Target, a BppU N-terminal domain-containing protein from Megasphaera elsdenii: MAKIKQTTPTHDFVVPQGEDFIFQLKLYTGDNTGKQPLNITGYQFRCEVREEAGDDSPAMTADCHIVNNVSGIVEIHFKADDSDTLELDGTYYGELSQYTYDVFEVDSDGLEKRILCGYLYVSPSVSNR

Starting nanobody: QVQLQESGGGLVQPGGSLRLSCAASGLSVSTNTMGWFRQAPGKEREFVAMISGGGGRTDYADSVKGRFTISRDNGKNTVYLQMDSLKPEDTAVYYCAAQELVSRGNTFEILRPSWGQGTQVTVSS

Here is the predicted structure of the unmutated complex.
Amino acid sequence: MAKIKQTTPTHDFVVPQGEDFIFQLKLYTGDNTGKQPLNITGYQFRCEVREEAGDDSPAMTADCHIVNNVSGIVEIHFKADDSDTLELDGTYYGELSQYTYDVFEVDSDGLEKRILCGYLYVSPSVSNR
Amino acid sequence: QVQLQESGGGLVQPGGSLRLSCAASGLSVSTNTMGWFRQAPGKEREFVAMISGGGGRTDYADSVKGRFTISRDNGKNTVYLQMDSLKPEDTAVYYCAAQELVSRGNTFEILRPSWGQGTQVTVSS
């Protein structure tokens, strides 16, 4: 974790393996004096999941797509098929496997900023798929 | 709306200690990511420490690991930076920062950071 050098909002998710898990981010500009929706026209987003930060490659990558560019709304989708490929240690739904994730925005000039991070806890499926 | 007020800065000899405080209003320190940054004259503002909402996970700049400790008191809605073994290189204005994350179901609002006005820390003879 040597090079995380800015404050990023954190949130931890519990995601059942083999289930599509979808959430939205609403991005705002502003500071102490004001808050306005961020226009994300021309932005790109990336969300990677790893067993440990610093792993050479992600365990899975979420789909990110802009839902409303003027209102700053982007949708992050952990696909059922992708999480279904994860090798979990747990066999009971409450026996979670811990991953780390982050979401990066890439603005229209190519500048990257981490906008969300945290743990992704994956719950084993009871049903075979 | 969100206001952050730092205190506890001052002049201290090398090897000494200080505790900075950041009193917050307009947001809860227990549920939001809080951090400390510093800026020395002529330098860019740099990350020092953070504490996440909820579980209170912490992270530190390499230059302060083992010497600085971030903590919070949810009852006082205040974040602290305990600074031990201070060095002249630690001289800077220290800023408290807050990263609001507001959730409603599966929608998360991400706001740009709120900043305090800063408190001066000087480590020198």

The site combines the target's N-terminal stretch (I4 to F13), a strand (I22 to Y28), the following loop (T29 to K35), and I115, L116 and Y119. The binder's CDR3 pairs backbone to backbone with that strand. Numbering is sequential along each chain, not an antibody scheme. All structures and binding outcomes here come from computation, not experiment. Each round is compared with the parent, the best design so far.

## Round 1

Q: How does the starting binder respond to Q99N/F108L?

A: The pair is predicted to be deleterious. Binder Q99 lay against target T7 and P9, and F108 against target H11, F13 and F23. Shorter side chains may fill these spots poorly, but the variant cannot be placed reliably.

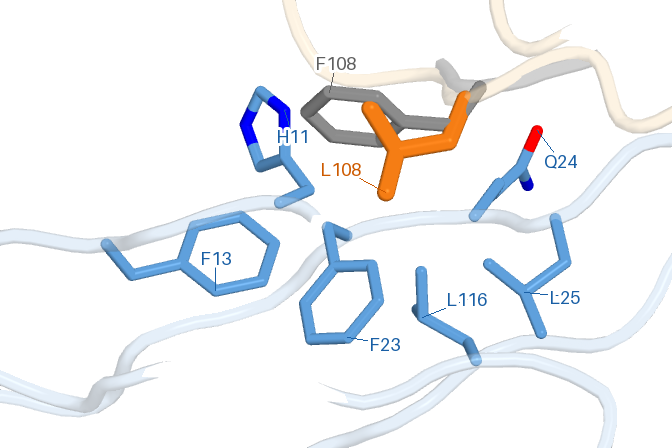
F108L beside target H11, F13 and F23, with the old side chain gray, the new one orange and target residues blue. The close-ups each come from a single predicted structure, whose polar contacts are dashed; only those that persist from model to model count as bonds in the text.

## Round 2

Q: What does L111F do?

A: It is expected to enhance affinity and becomes the parent. The leucine touched only target K35, whereas phenylalanine also reaches Y28, D31 and N32. Binder E100 gains a hydrogen bond to target N32. The broad ring probably covers this loop better.

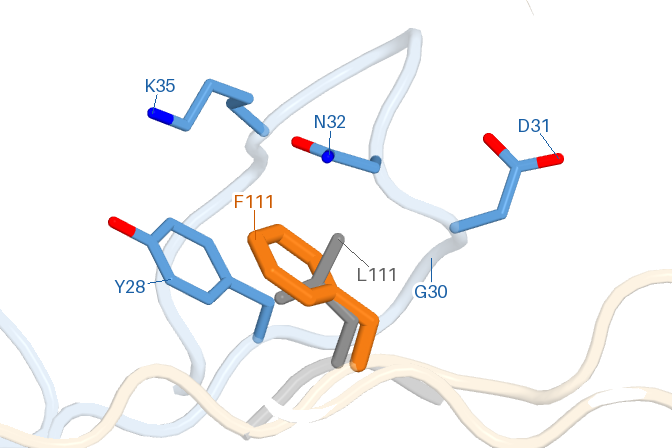
L111F with target Y28, D31, N32 and K35.

## Round 3

Q: What follows from G35K/P113V?

A: The result is computed to be strongly unfavorable. Binder G35 and P113 only grazed target T7 and Q6, respectively. With no dependable model of the variant complex, the cause is unclear.

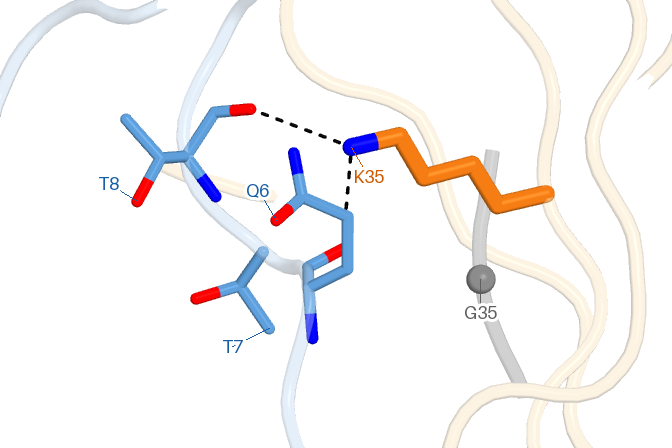
G35K near target Q6, T7 and T8.

## Round 4

Q: How does G35F/E100R fare?

A: It is expected to reduce affinity. Binder F35 rests on target T7, but binder T33 loses that contact. R100 still touches target N32 without the glutamate's hydrogen bond. Either change could be responsible.

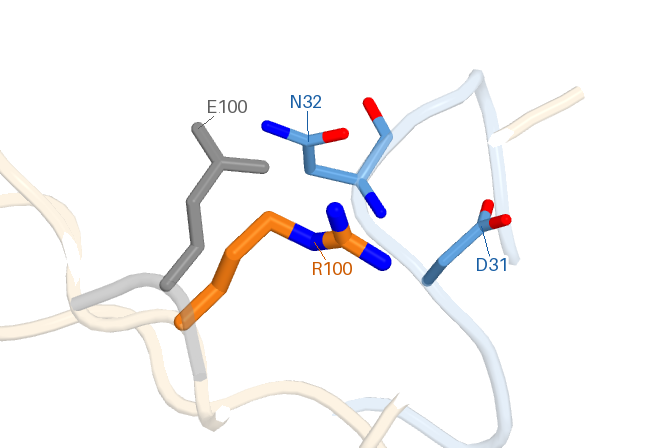
E100R beside target D31 and N32.

## Round 5

Q: What is the effect of S52R/F111L?

A: Together they are predicted to be deleterious. Binder R52 keeps serine's contact with target T10 but brings positive charge near target R114, and binder R57 loses its salt bridge to target D12. L111 gives up target D31. Repulsion and reduced loop coverage may both contribute.

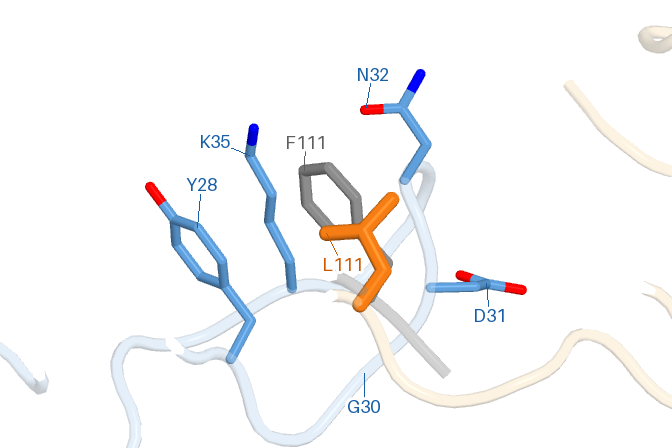
F111L with target Y28, D31, N32 and K35.

## Round 6

Q: What happens with R57K/F111D?

A: A steep reduction in affinity is expected. Binder R57 paired with target D12 and leaned on Y119, while F111 covered the target loop. Lysine retains the charge but lacks arginine's flat end, and aspartate has no ring. These explanations are tentative, since the variant finds no trustworthy placement.

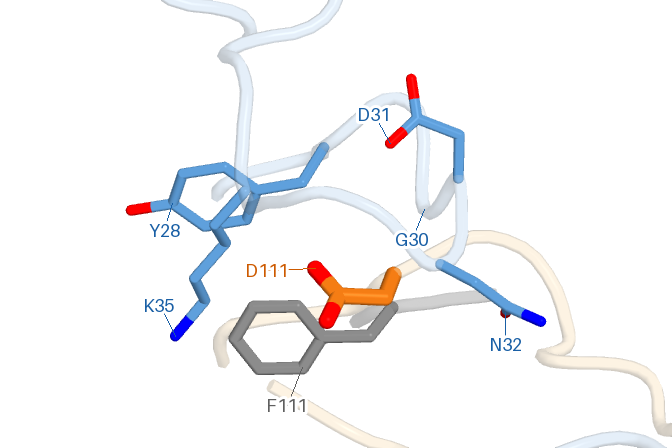
F111D among target Y28, D31, N32 and K35.

## Round 7

Q: How does T107D/P113R compare with the parent?

A: It is computed to be much less favorable. Binder T107 only brushed target Q24 and K26, and P113 brushed target Q6. Such faint contacts do not explain the result, and the new binding arrangement is uncertain.

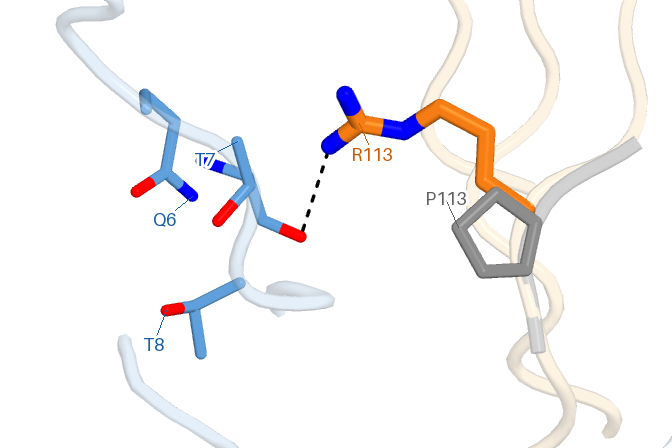
P113R near target Q6, T7 and T8.

## Round 8

Q: What does Q99T/R112K bring?

A: This pair is predicted to be beneficial and is carried forward. Binder T99 keeps glutamine's contacts with target T7 and P9 and adds hydrogen bonds to T7's side chain and backbone. K112 retains the backbone bond to target G30, without arginine's closeness to the like-charged target K113. Better hydrogen bonding and less repulsion could each help.

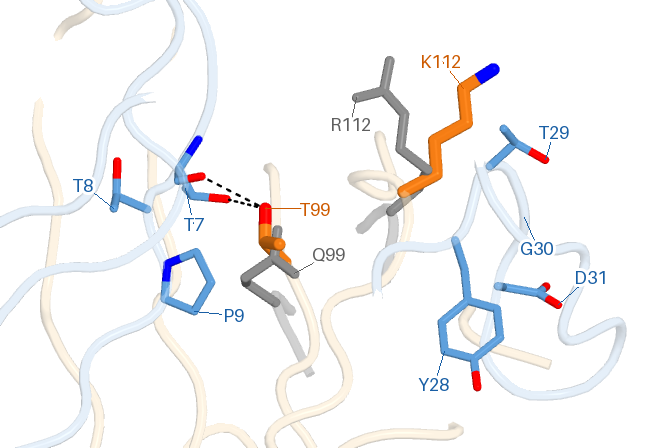
Q99T and R112K with target T7, P9, T29 and G30.

## Round 9

Q: What comes of G35Y/F108W?

A: The combination is predicted to be highly deleterious. Binder Y35 meets target T7 and hydrogen-bonds to the T8 backbone, while binder T33 loses both interactions. W108 keeps phenylalanine's neighbors, target H11, F13 and F23. The extra bulk may fit poorly, though the contacts hardly account for so large a loss.

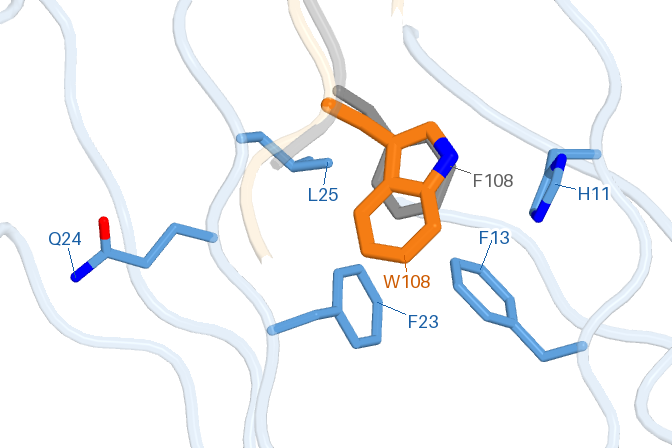
F108W against target H11, F13 and F23.

## Round 10

Q: How does the parent respond to R104G/F111L?

A: Affinity is expected to fall sharply. Binder R104 sat near the like-charged target K35, and glycine makes no lasting contact. L111 loses the ring's contact with target K35. Any relief from repulsion is apparently outweighed, perhaps by poorer coverage or a floppier CDR3.

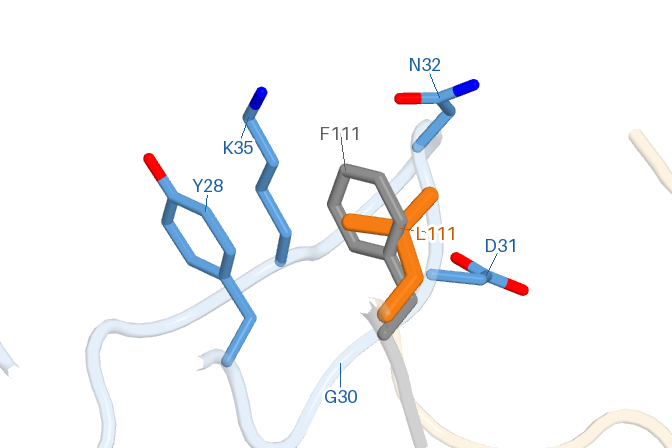
F111L beside target Y28, D31, N32 and K35.

## Round 11

Q: What is the outcome of F108I/F111L?

A: It is computed to be very unfavorable. Binder I108 preserves the old contacts and adds target L25. L111 keeps target Y28 and gains T29, but loses D31, N32 and K35. That retreat from the loop is a plausible cause, although the missing ring at binder 108 may matter too.

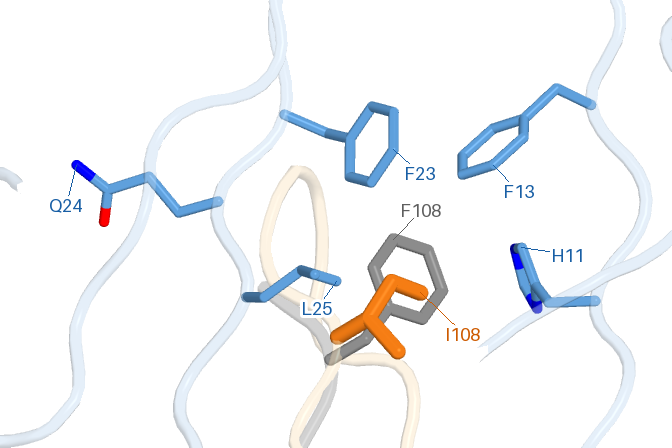
F108I with target H11, F13, F23 and L25.

## Round 12

Q: What does T107W/F111Q change?

A: It is expected to reduce affinity greatly. The contact at binder 107 shifts from target K26 to Q24. Q111 retains target Y28 and K35 and adds G30, but releases D31 and N32. A flexible amide may be a poor substitute for the ring, though the tryptophan could share the blame.

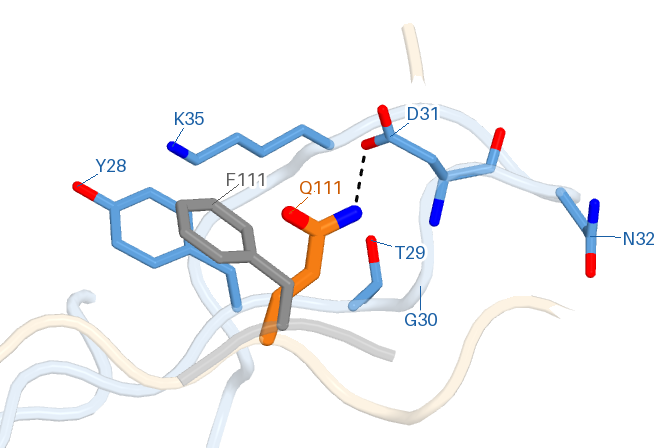
F111Q among target Y28, G30, D31, N32 and K35.

## Round 13

Q: How does F108R/F111P fare?

A: The prediction is severely deleterious, and no reliable complex emerges. Binder F108 lay among target H11, F13 and F23, a largely aromatic patch probably ill suited to a charge. Proline replaces the ring that covered the target loop and may distort CDR3.

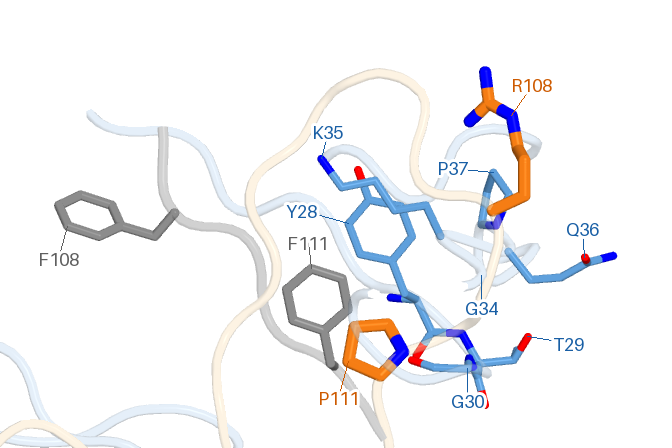
The F108R/F111P variant laid onto the parent's pose, with target Y28, T29, G30 and K35.

## Round 14

Q: What is the effect of N106S?

A: It is predicted to be neutral, so the parent stays. Serine loses asparagine's hydrogen bond to the target I22 backbone and its contact with F23, but keeps backbone pairing with Q24. The side chain may matter little, or a new salt bridge from binder E44 to target K5 may compensate.

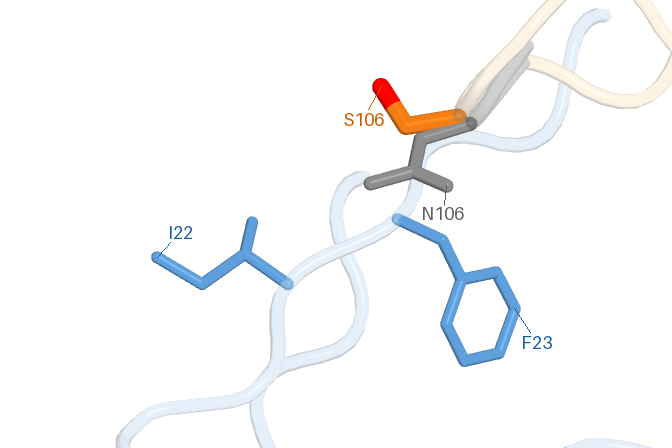
N106S beside target I22 and F23.

## Round 15

Q: What follows from L101Y/N106V?

A: These mutations are computed to be strongly unfavorable, with the binder's position left unresolved. Binder L101 touched target P9, and N106 bonded to the target strand. Since serine was tolerated at 106, losing the amide seems an insufficient explanation. Tyrosine's bulk or valine's branching may be at fault.

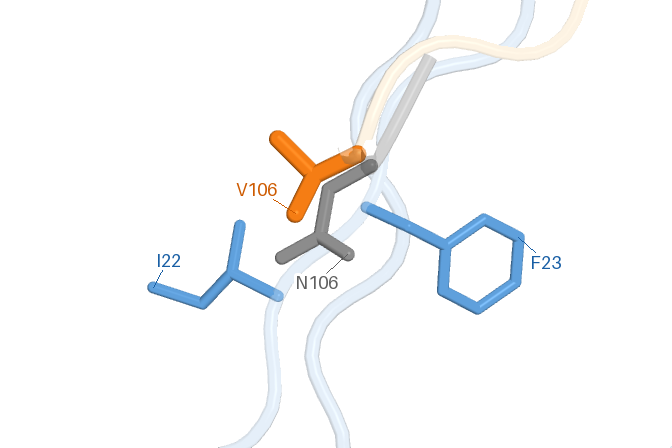
N106V near target I22 and F23.

## Round 16

Q: What does T99S do?

A: Affinity is expected to be about unchanged, and the parent is kept. Serine preserves the hydrogen bonds to target T7 and the contact with P9, and also touches T8. This suggests that the hydroxyl matters more than threonine's methyl group.

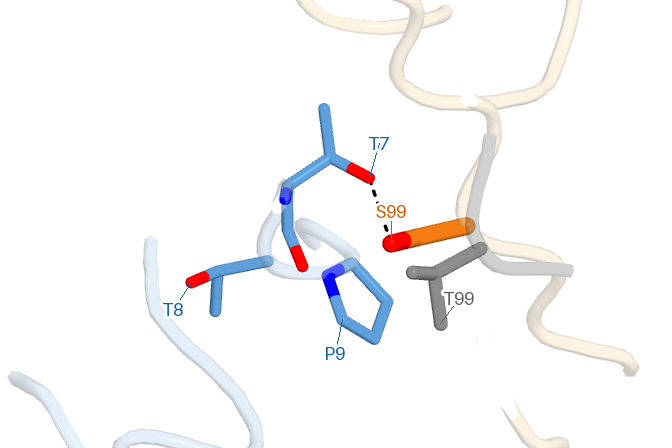
T99S with target T7, T8 and P9.

## Round 17

Q: How does G35H/T107L compare with the parent?

A: It is predicted to be beneficial and becomes the parent. Binder H35 settles against target T7, which glycine only grazed, and L107 touches target Q24 instead of K26. Binder T33 moves from target T7 and T8 to hydrogen-bond with T10. Moderately larger side chains may fill these spaces better, but neither mutation is isolated.

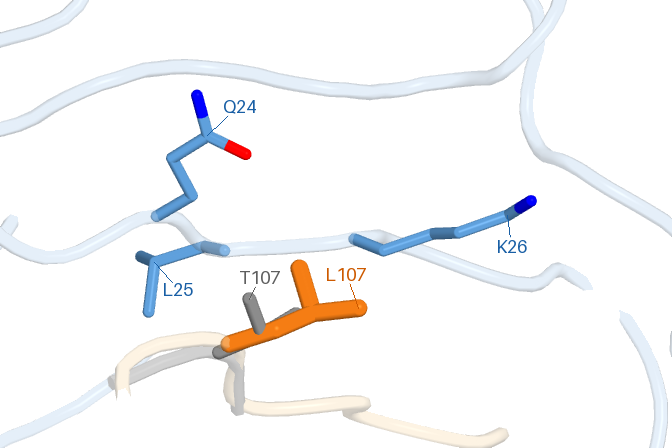
T107L beside target Q24, L25 and K26.

## What the target wants

The best design carries G35H/Q99T/T107L/F111F's ring, introduced by L111F, together with R112K. It is computed to be far more favorable than the start, with a confidently modelled interface.

Final nanobody: QVQLQESGGGLVQPGGSLRLSCAASGLSVSTNTMHWFRQAPGKEREFVAMISGGGGRTDYADSVKGRFTISRDNGKNTVYLQMDSLKPEDTAVYYCAATELVSRGNLFEIFKPSWGQGTQVTVSS

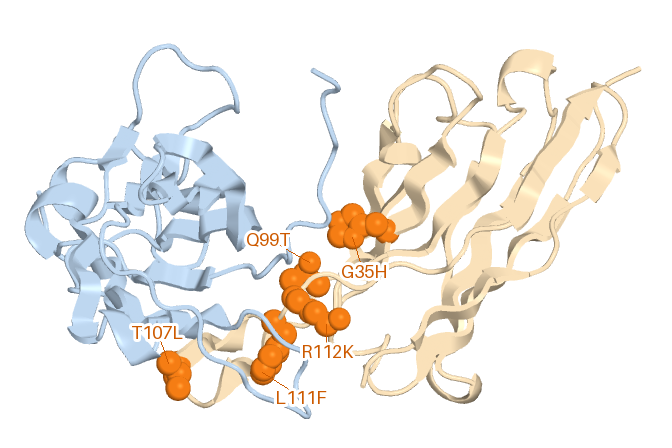
The final complex, with the target pale blue, the binder pale orange and mutated side chains as orange spheres.

The predictions favor a CDR3 whose residues 106, 108 and 110 pair with the backbone of target Q24, K26 and Y28. Binder F108 sits against target H11, F13 and F23, and I110 against L25 and L27. The best-supported choice is phenylalanine at binder 111, covering target Y28, D31, N32 and K35.

Around this core, they favor a small hydroxyl side chain at binder 99 for target T7, and histidine at 35, leucine at 107 and lysine at 112, each tested only in a pair. The best design also retains binder R57, E100 and E109 as partners for target D12, N32 and K35, respectively. Binder 106 accepts asparagine or serine.

They discourage replacing either phenylalanine, altering binder P113, putting lysine, phenylalanine or tyrosine at binder 35, and adding positive charge near target K113 or R114. All these cautions rest on paired mutations, apart from the preference for phenylalanine over leucine at 111.